An isoleucine on a strand of the target, UPF0237 protein ENW53_05135, lay where the two contact surfaces of an 80-residue minibinder met: both the binder's first strand and its second helix rested against it.

Target sequence: MSAKELAVITVMGRDRPGLVAGISRVLAENEVNIEDISQTILQDMFSMILMVDISSCKVSFEDLDEALQQEGRRLGVKILMQHKKIFDFMHRI

Starting binder: SYRVRIHLENASITKDRAIRVLRESFDDISVSDEPEESDLQVSVYIRPDSETNDLTIYITVKGGNSGEAVYRVMDALEAV

A model of the two together, with the target as the first chain:
């Protein structure tokens, strides 16, 4: 039995080849599953949101966050990750 | 299982070329432009938009890591 543990990853920056592949590679290396991807490209601007399942992730949330930030620096984009429980909390009074 | 939907706005690759690239790159991924049943752990269905140059890529992952499946597919498509 395993319950999903969800996180939201937001990516913003200039569009370039390899953005989806680079981010998904980091996720795969840490045994993170992708639930959904939504992306928008407006002229040169890239915006993407990923819903991911970190229940099988082999490193801590903090270490995964650092790995994603490092990949963001390599790709020239800003990557933010938030635990979904934080999103659910933010929608309460 | 995981069902990943990837929308490529104003794609630089056509549906037919994308299917060809993926079929040539992988023997363990089922690739189609029509809904089809497959025994493979990863299936890719590519659909063009009727009014734009957009493509939608549906990746169904019955077993294994969906981050890896997305990586393999998108890495192959970026090589063109």
């Amino acid at each position: 039995m395993s319950a999903k543990e969800l996180a939201v990853i937001t990516v913003m920056g200039r569009d370039r080849p390899g953005l989806v592949a680079g981010i998904s590679r980091v996720l795969a290396e840490n045994e993170v599953n992708i639930e959904d991807i939504s992306q928008t490209i407006l002229q040169d601007m890239f915006s993407m949101i990923l819903m991911v399942d970190i229940s099988s992730c082999k490193v801590s949330f903090e270490d995964l966050d650092e790995a994603l930030q490092q990949e963001g620096r390599r790709l020239g984009v800003k990557i933010l990750m938030q635990h979904k429980k934080i999103f659910d909390f933010m929608h309460r009074i | 299982s995981y069902r990943v939907r990837i929308h490529l706005e104003n794609a630089s690759i056509t549906k037919d070329r994308a299917i060809r690239v993926l079929r040539e790159s992988f023997d363990d991924i089922s690739v189609s432009d029509e809904p089809e049943e497959s025994d493979l752990q990863v299936s890719v269905y590519i659909r063009p938009d009727s009014e734009t140059n957009d493509l939608t890529i549906y990746i169904t992952v019955k077993g294994g890591n969906s981050g890896e499946a997305v990586y393999r597919v998108m890495d192959a498509l970026e090589a063109v």

That residue, Ile34, touched binder Val4 and Val70. From there the binder's strand followed the target's strand, while its helix crossed the target helix bearing Val20, Ala21 and Ser24. All structures and binding changes described here were computational predictions, not experimental observations. Each mutant was made from, and compared with, the best design so far, called the incumbent.

## Mutant 1: p.Arg5Glu

Binder Arg5, on the first strand, only grazed target Asp36 and Ile37. Reversing its charge left predicted binding essentially unchanged, and the incumbent stayed. Glutamate made equally little contact, which may explain why the nearby aspartate tolerated it.

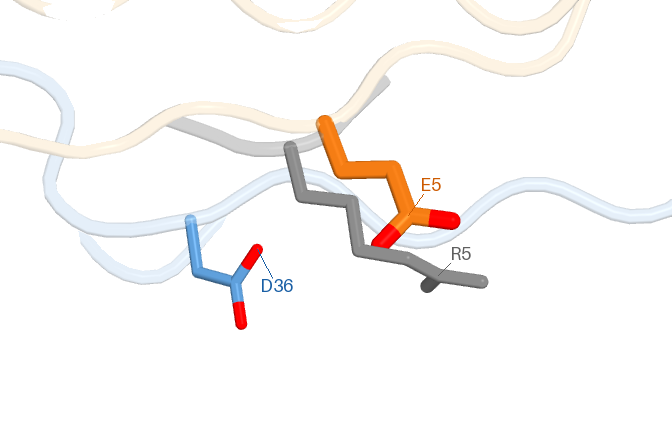
The p.Arg5Glu edit near target Asp36, with the old side chain gray, the new one orange and the target blue. In every panel, a dashed line is a polar contact in that particular model; the text goes by what most predictions agree on, which may be fewer bonds.

## Mutant 2: p.Tyr71Ile/p.Glu78His

On the binder's second helix, Tyr71 lay against target Ala21, Ser24 and Arg25, while Glu78 hydrogen-bonded to the backbone of target Gly18. The double mutant was a poorer predicted binder and was dropped. Ile71 kept its neighbours but lost a backbone hydrogen bond to Ser24, and His78 scarcely reached the target. Either edit could have been responsible.

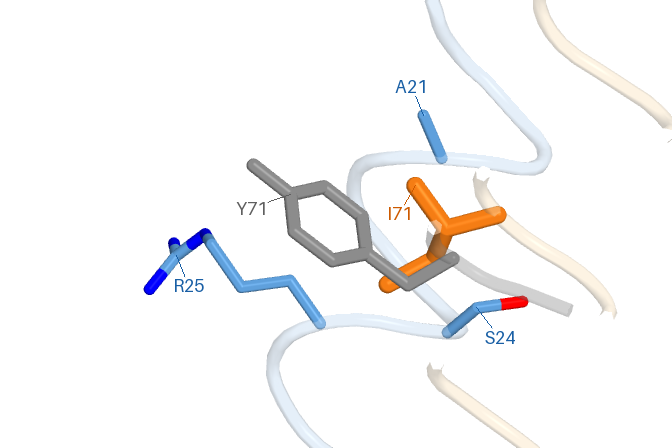
The p.Tyr71Ile edit with target Ala21, Ser24 and Arg25.

## Mutant 3: p.Ile6Met

Ile6, on the binder's first strand, rested on target Ile37. Predicted affinity was about the same with methionine, so isoleucine stayed. The contact persisted, suggesting that either hydrophobic side chain could supply it.

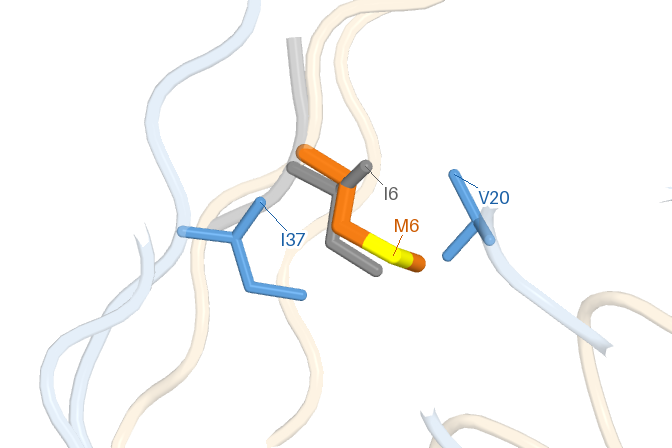
The p.Ile6Met edit with target Val20 and Ile37.

## Mutant 4: p.Gly67Ala

Gly67, in the binder's second helix, faced target Ser24, Ala28, Val32, Asn33 and Ile34 with little contact. Predicted affinity increased, and this mutant became the incumbent. The added methyl group nestled against target Leu27, Ala28 and Ile34, probably filling a small hydrophobic hollow. Alanine also favors helices more than glycine does.

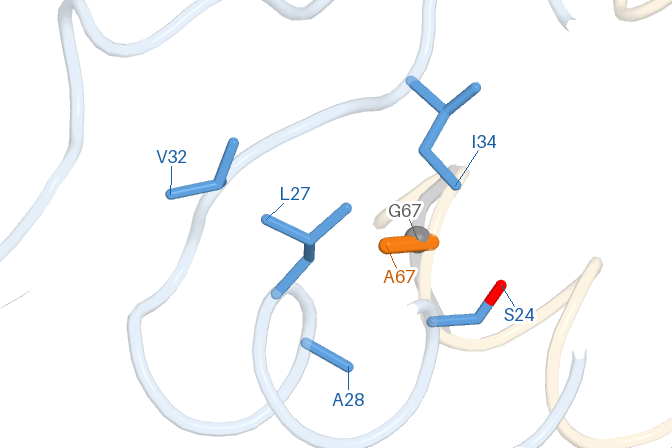
The p.Gly67Ala edit among target Ser24, Leu27, Ala28, Val32 and Ile34.

## Mutant 5: p.Pro35Glu

Binder Pro35 sat in a loop with no lasting target contact. Predicted binding was effectively unchanged, and the edit was not kept. Glutamate did not engage the target either, presumably being too far away.

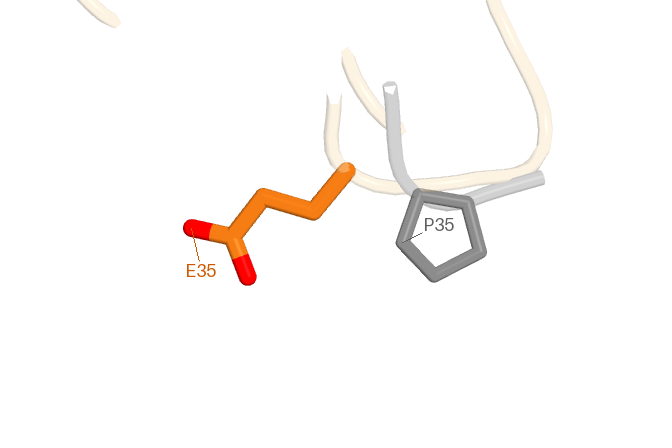
The p.Pro35Glu edit, with no target residue near enough to draw.

## Mutant 6: p.Ala67Asp

Aspartate replaced the binder's helical Ala67, which touched target Leu27, Ala28 and Ile34. Predicted binding was far weaker, and alanine stayed. Asp67 hydrogen-bonded to the Ile34 backbone but no longer touched Leu27. Despite new contacts along the strand, binder Tyr2, Glu9 and Asn65 lost their earlier hydrogen bonds. Burying a charge in a hydrophobic hollow probably cost more than the new contacts repaid.

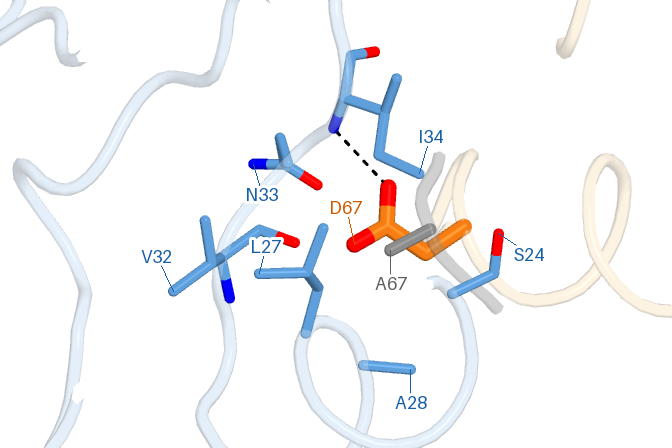
The p.Ala67Asp edit with target Leu27, Ala28, Asn33 and Ile34.

## Mutant 7: p.Ser66Gln

Ser66, at the start of the binder's second helix, hydrogen-bonded to target Asn33 and the backbone of Ile34. Predicted affinity decreased sharply, so the incumbent stood. Gln66 leaned on Asn33 without those bonds, and binder Tyr2 lost its hold on target Asn33 and Asp53. Although polar, glutamine was probably too long to reproduce serine's close geometry.

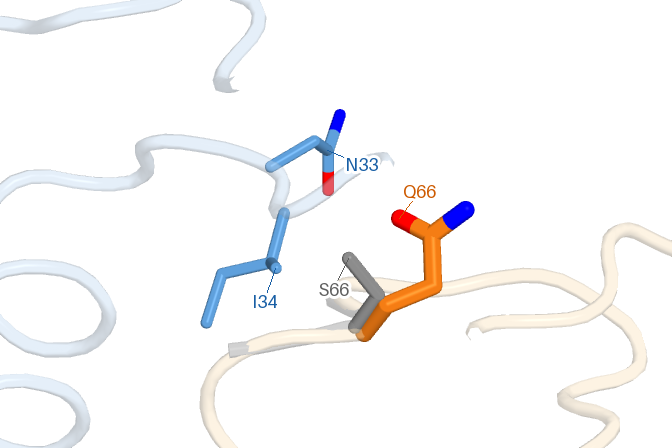
The p.Ser66Gln edit beside target Asn33 and Ile34.

## Mutant 8: p.Ala67Ile

This edit put a larger, branched side chain where binder Ala67 met target Leu27, Ala28 and Ile34. The mutant was a far poorer predicted binder and was discarded. It could not be placed reliably on the target, so there were no contacts to interpret, but overfilling the hollow was a plausible cause.

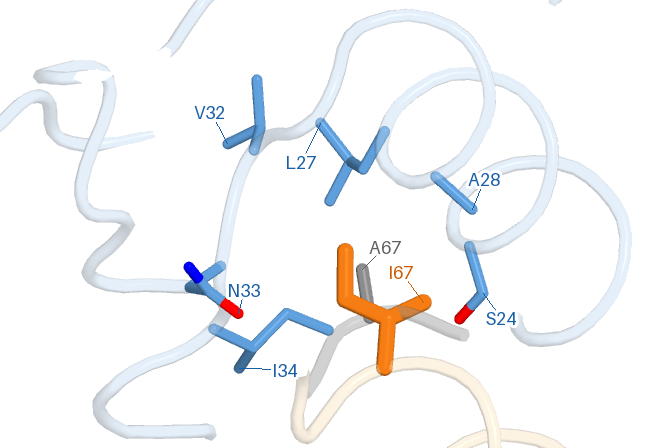
The p.Ala67Ile edit with target Leu27, Ala28, Val32 and Ile34.

## Mutant 9: p.Met74Phe

Further along the binder's helix, Met74 covered target Val20 and Ala21. Predicted binding was improved, and Phe74 joined Ala67 in the incumbent. The ring met the same residues, perhaps covering them more fully than flexible methionine had. Elsewhere, binder Leu8 gained contact with target Gln39, and binder Glu9 traded its hydrogen bond to Ile41 for bonds to Gln39 and Thr40.

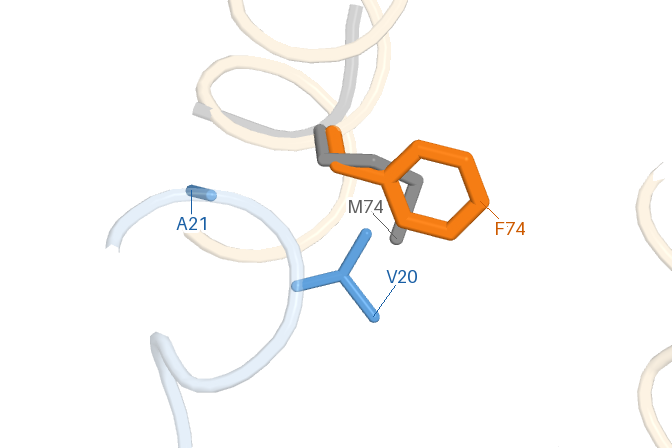
The p.Met74Phe edit with target Val20 and Ala21.

## Mutant 10: p.Val4Leu

Val4, on the binder's first strand, sat against target Ile34. Predicted affinity was lower with leucine, so valine remained. Leu4 also reached target Asp36, but binder Arg5 lost its salt bridge to Asp36 and its backbone pairing with Ile37, and binder Tyr2 lost its bond to Asp53. The extra bulk may have nudged the strands apart locally.

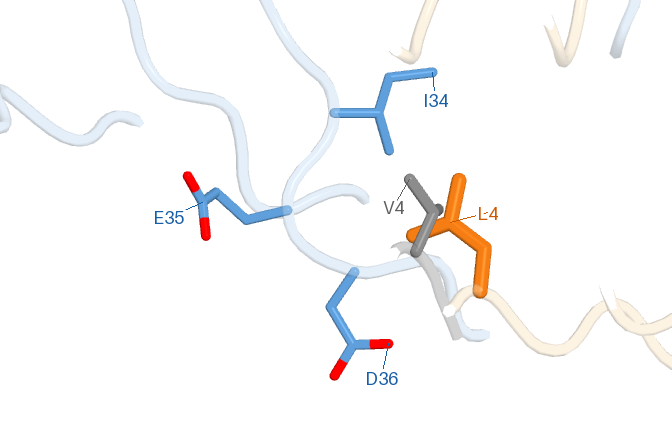
The p.Val4Leu edit beside target Ile34, Glu35 and Asp36.

## Mutant 11: p.Glu68Asp/p.Phe74Met

In the binder's helix, Glu68 brushed target Ala28, and Phe74 covered Val20 and Ala21. Predicted binding was greatly reduced, and neither edit was kept. Asp68 remained peripheral, Met74 held only Val20, and binder His7 lost backbone pairing with target Ile37 and Gln39. Giving up the ring probably contributed, as mutant 9 suggested, and aspartate's low helix propensity may have added to the cost.

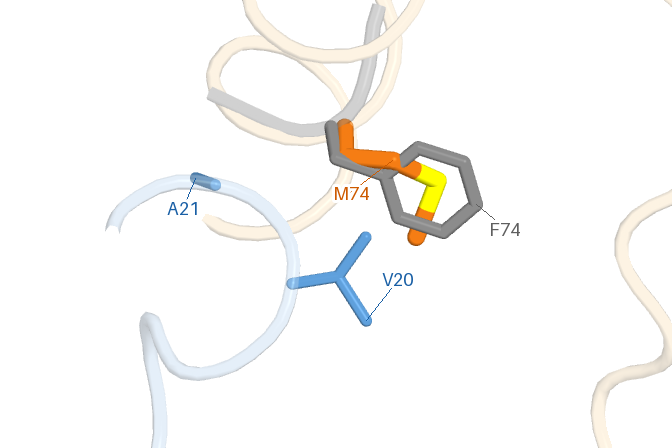
The p.Phe74Met edit with target Val20 and Ala21.

## Mutant 12: p.Tyr2Arg/p.Leu40Lys

Tyr2, on the binder's first strand, touched target Asn33 and Glu35 and hydrogen-bonded to Asp53; binder Leu40, in a loop, had no persistent target contact. Predicted binding was stronger, and both edits entered the incumbent. Arg2 kept the Asn33 contact and formed salt bridges with Glu35 and Asp53, despite approaching the target's positive Lys4. Lys40 stayed off the interface. The salt bridges were the likelier explanation, though neither edit was tested alone.

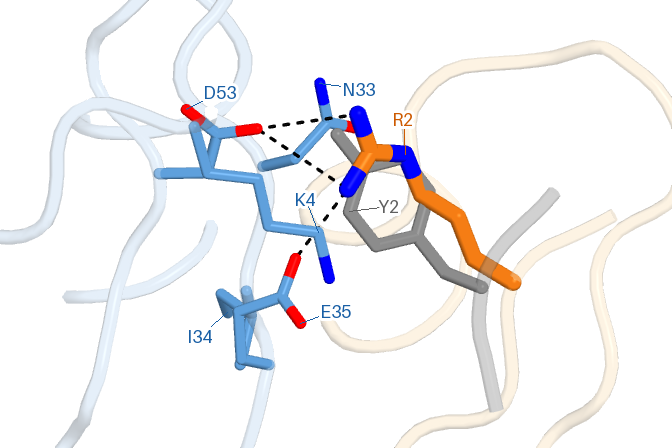
The p.Tyr2Arg edit among target Lys4, Asn33, Ile34, Glu35 and Asp53.

## Mutant 13: p.Ala67Phe/p.Asp75Pro

Both edits fell in the binder's second helix, where Ala67 met target Leu27, Ala28 and Ile34, and Asp75 skimmed Ala21. Predicted affinity was far lower, and the incumbent held. No dependable bound arrangement emerged. Phenylalanine could have overcrowded the hollow and proline could have broken the helix, but their effects were not separated.

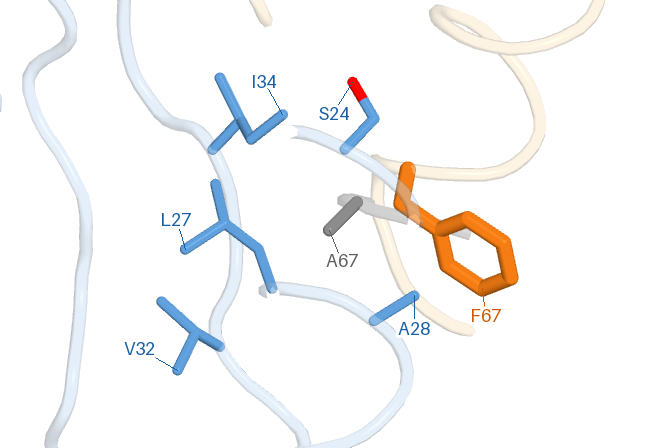
The p.Ala67Phe edit among target Ser24, Leu27, Ala28, Val32 and Ile34.

## Mutant 14: p.Val4Ala

This edit trimmed binder Val4, the strand residue against target Ile34. Predicted affinity hardly moved, and valine was retained. Ala4 still touched Ile34, and binder Arg5 gained a backbone hydrogen bond with target Glu35. The position seemed to tolerate shrinking better than growing.

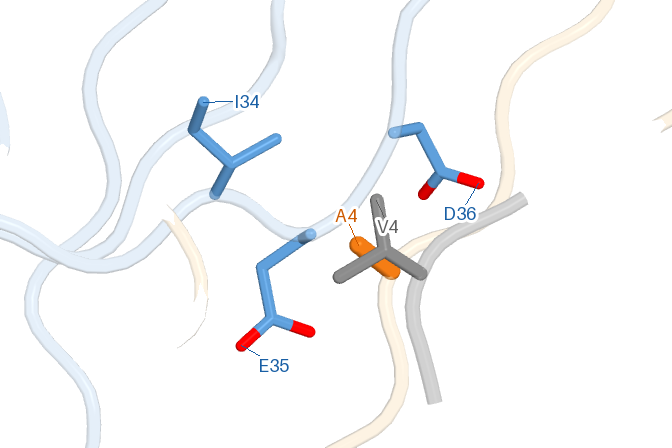
The p.Val4Ala edit beside target Ile34, Glu35 and Asp36.

## Mutant 15: p.Phe74Ala

Here the binder's helix gave up the ring that lay over target Val20 and Ala21. Predicted affinity decreased, so Phe74 stayed. Alanine still reached both residues, presumably burying less surface, and binder Glu78 lost its hydrogen bonds to their backbones.

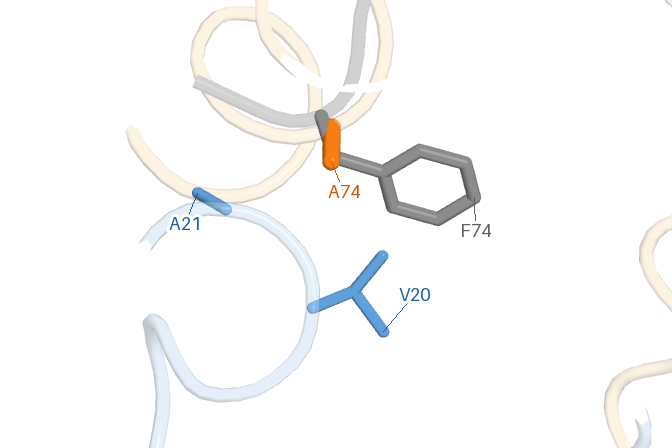
The p.Phe74Ala edit with target Val20 and Ala21.

## Mutant 16: p.Tyr71Trp

The binder's helical Tyr71 spanned target Ala21, Ser24 and Arg25. With tryptophan, predicted binding was about the same, and the incumbent remained. Trp71 kept those neighbours but lost the backbone hydrogen bond to Ser24, suggesting that this bond was dispensable when a large ring covered the patch.

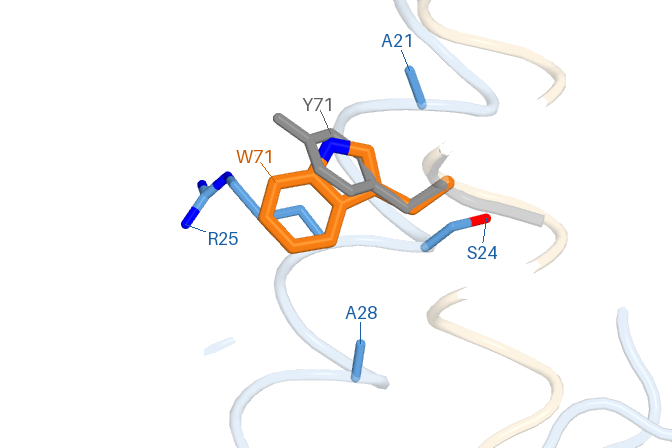
The p.Tyr71Trp edit with target Ala21, Ser24, Arg25 and Ala28.

## What the predictions favored

The best design carried p.Tyr2Arg/p.Leu40Lys/p.Gly67Ala/p.Met74Phe. It was a far better predicted binder than the starting design, with a confidently modelled interface.

Final binder: SRRVRIHLENASITKDRAIRVLRESFDDISVSDEPEESDKQVSVYIRPDSETNDLTIYITVKGGNSAEAVYRVFDALEAV

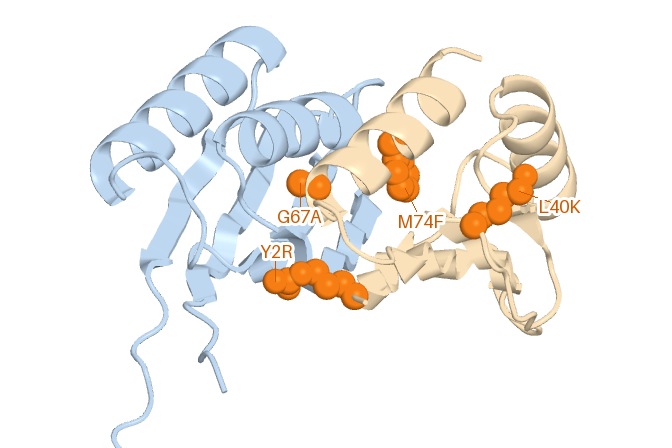
The final complex, with the target pale blue, the binder pale orange and side chains that differ from the start as orange spheres.

The predictions favored a binder that paired its backbone with target Ile37 and Gln39, through Arg5, His7 and Glu9, and laid a closely fitted helix alongside. On that helix, they favored a short polar serine at 66 for target Asn33 and Ile34, alanine at 67 for the hollow by Leu27 and Ala28, and a broad hydrophobic ring at 74 over Val20 and Ala21. Tyrosine or tryptophan served at 71, with binder Val70 and Glu78 completing that face. On the binder's strand, a small hydrophobic residue suited position 4, isoleucine or methionine suited 6, and a positive charge at 2 probably suited target Glu35 and Asp53.

The predictions argued against bulk or negative charge at binder position 67, a longer side chain at 66 or 4, and loss of the ring at 74. Less certainly, they also disfavored helix-weakening residues in the second helix.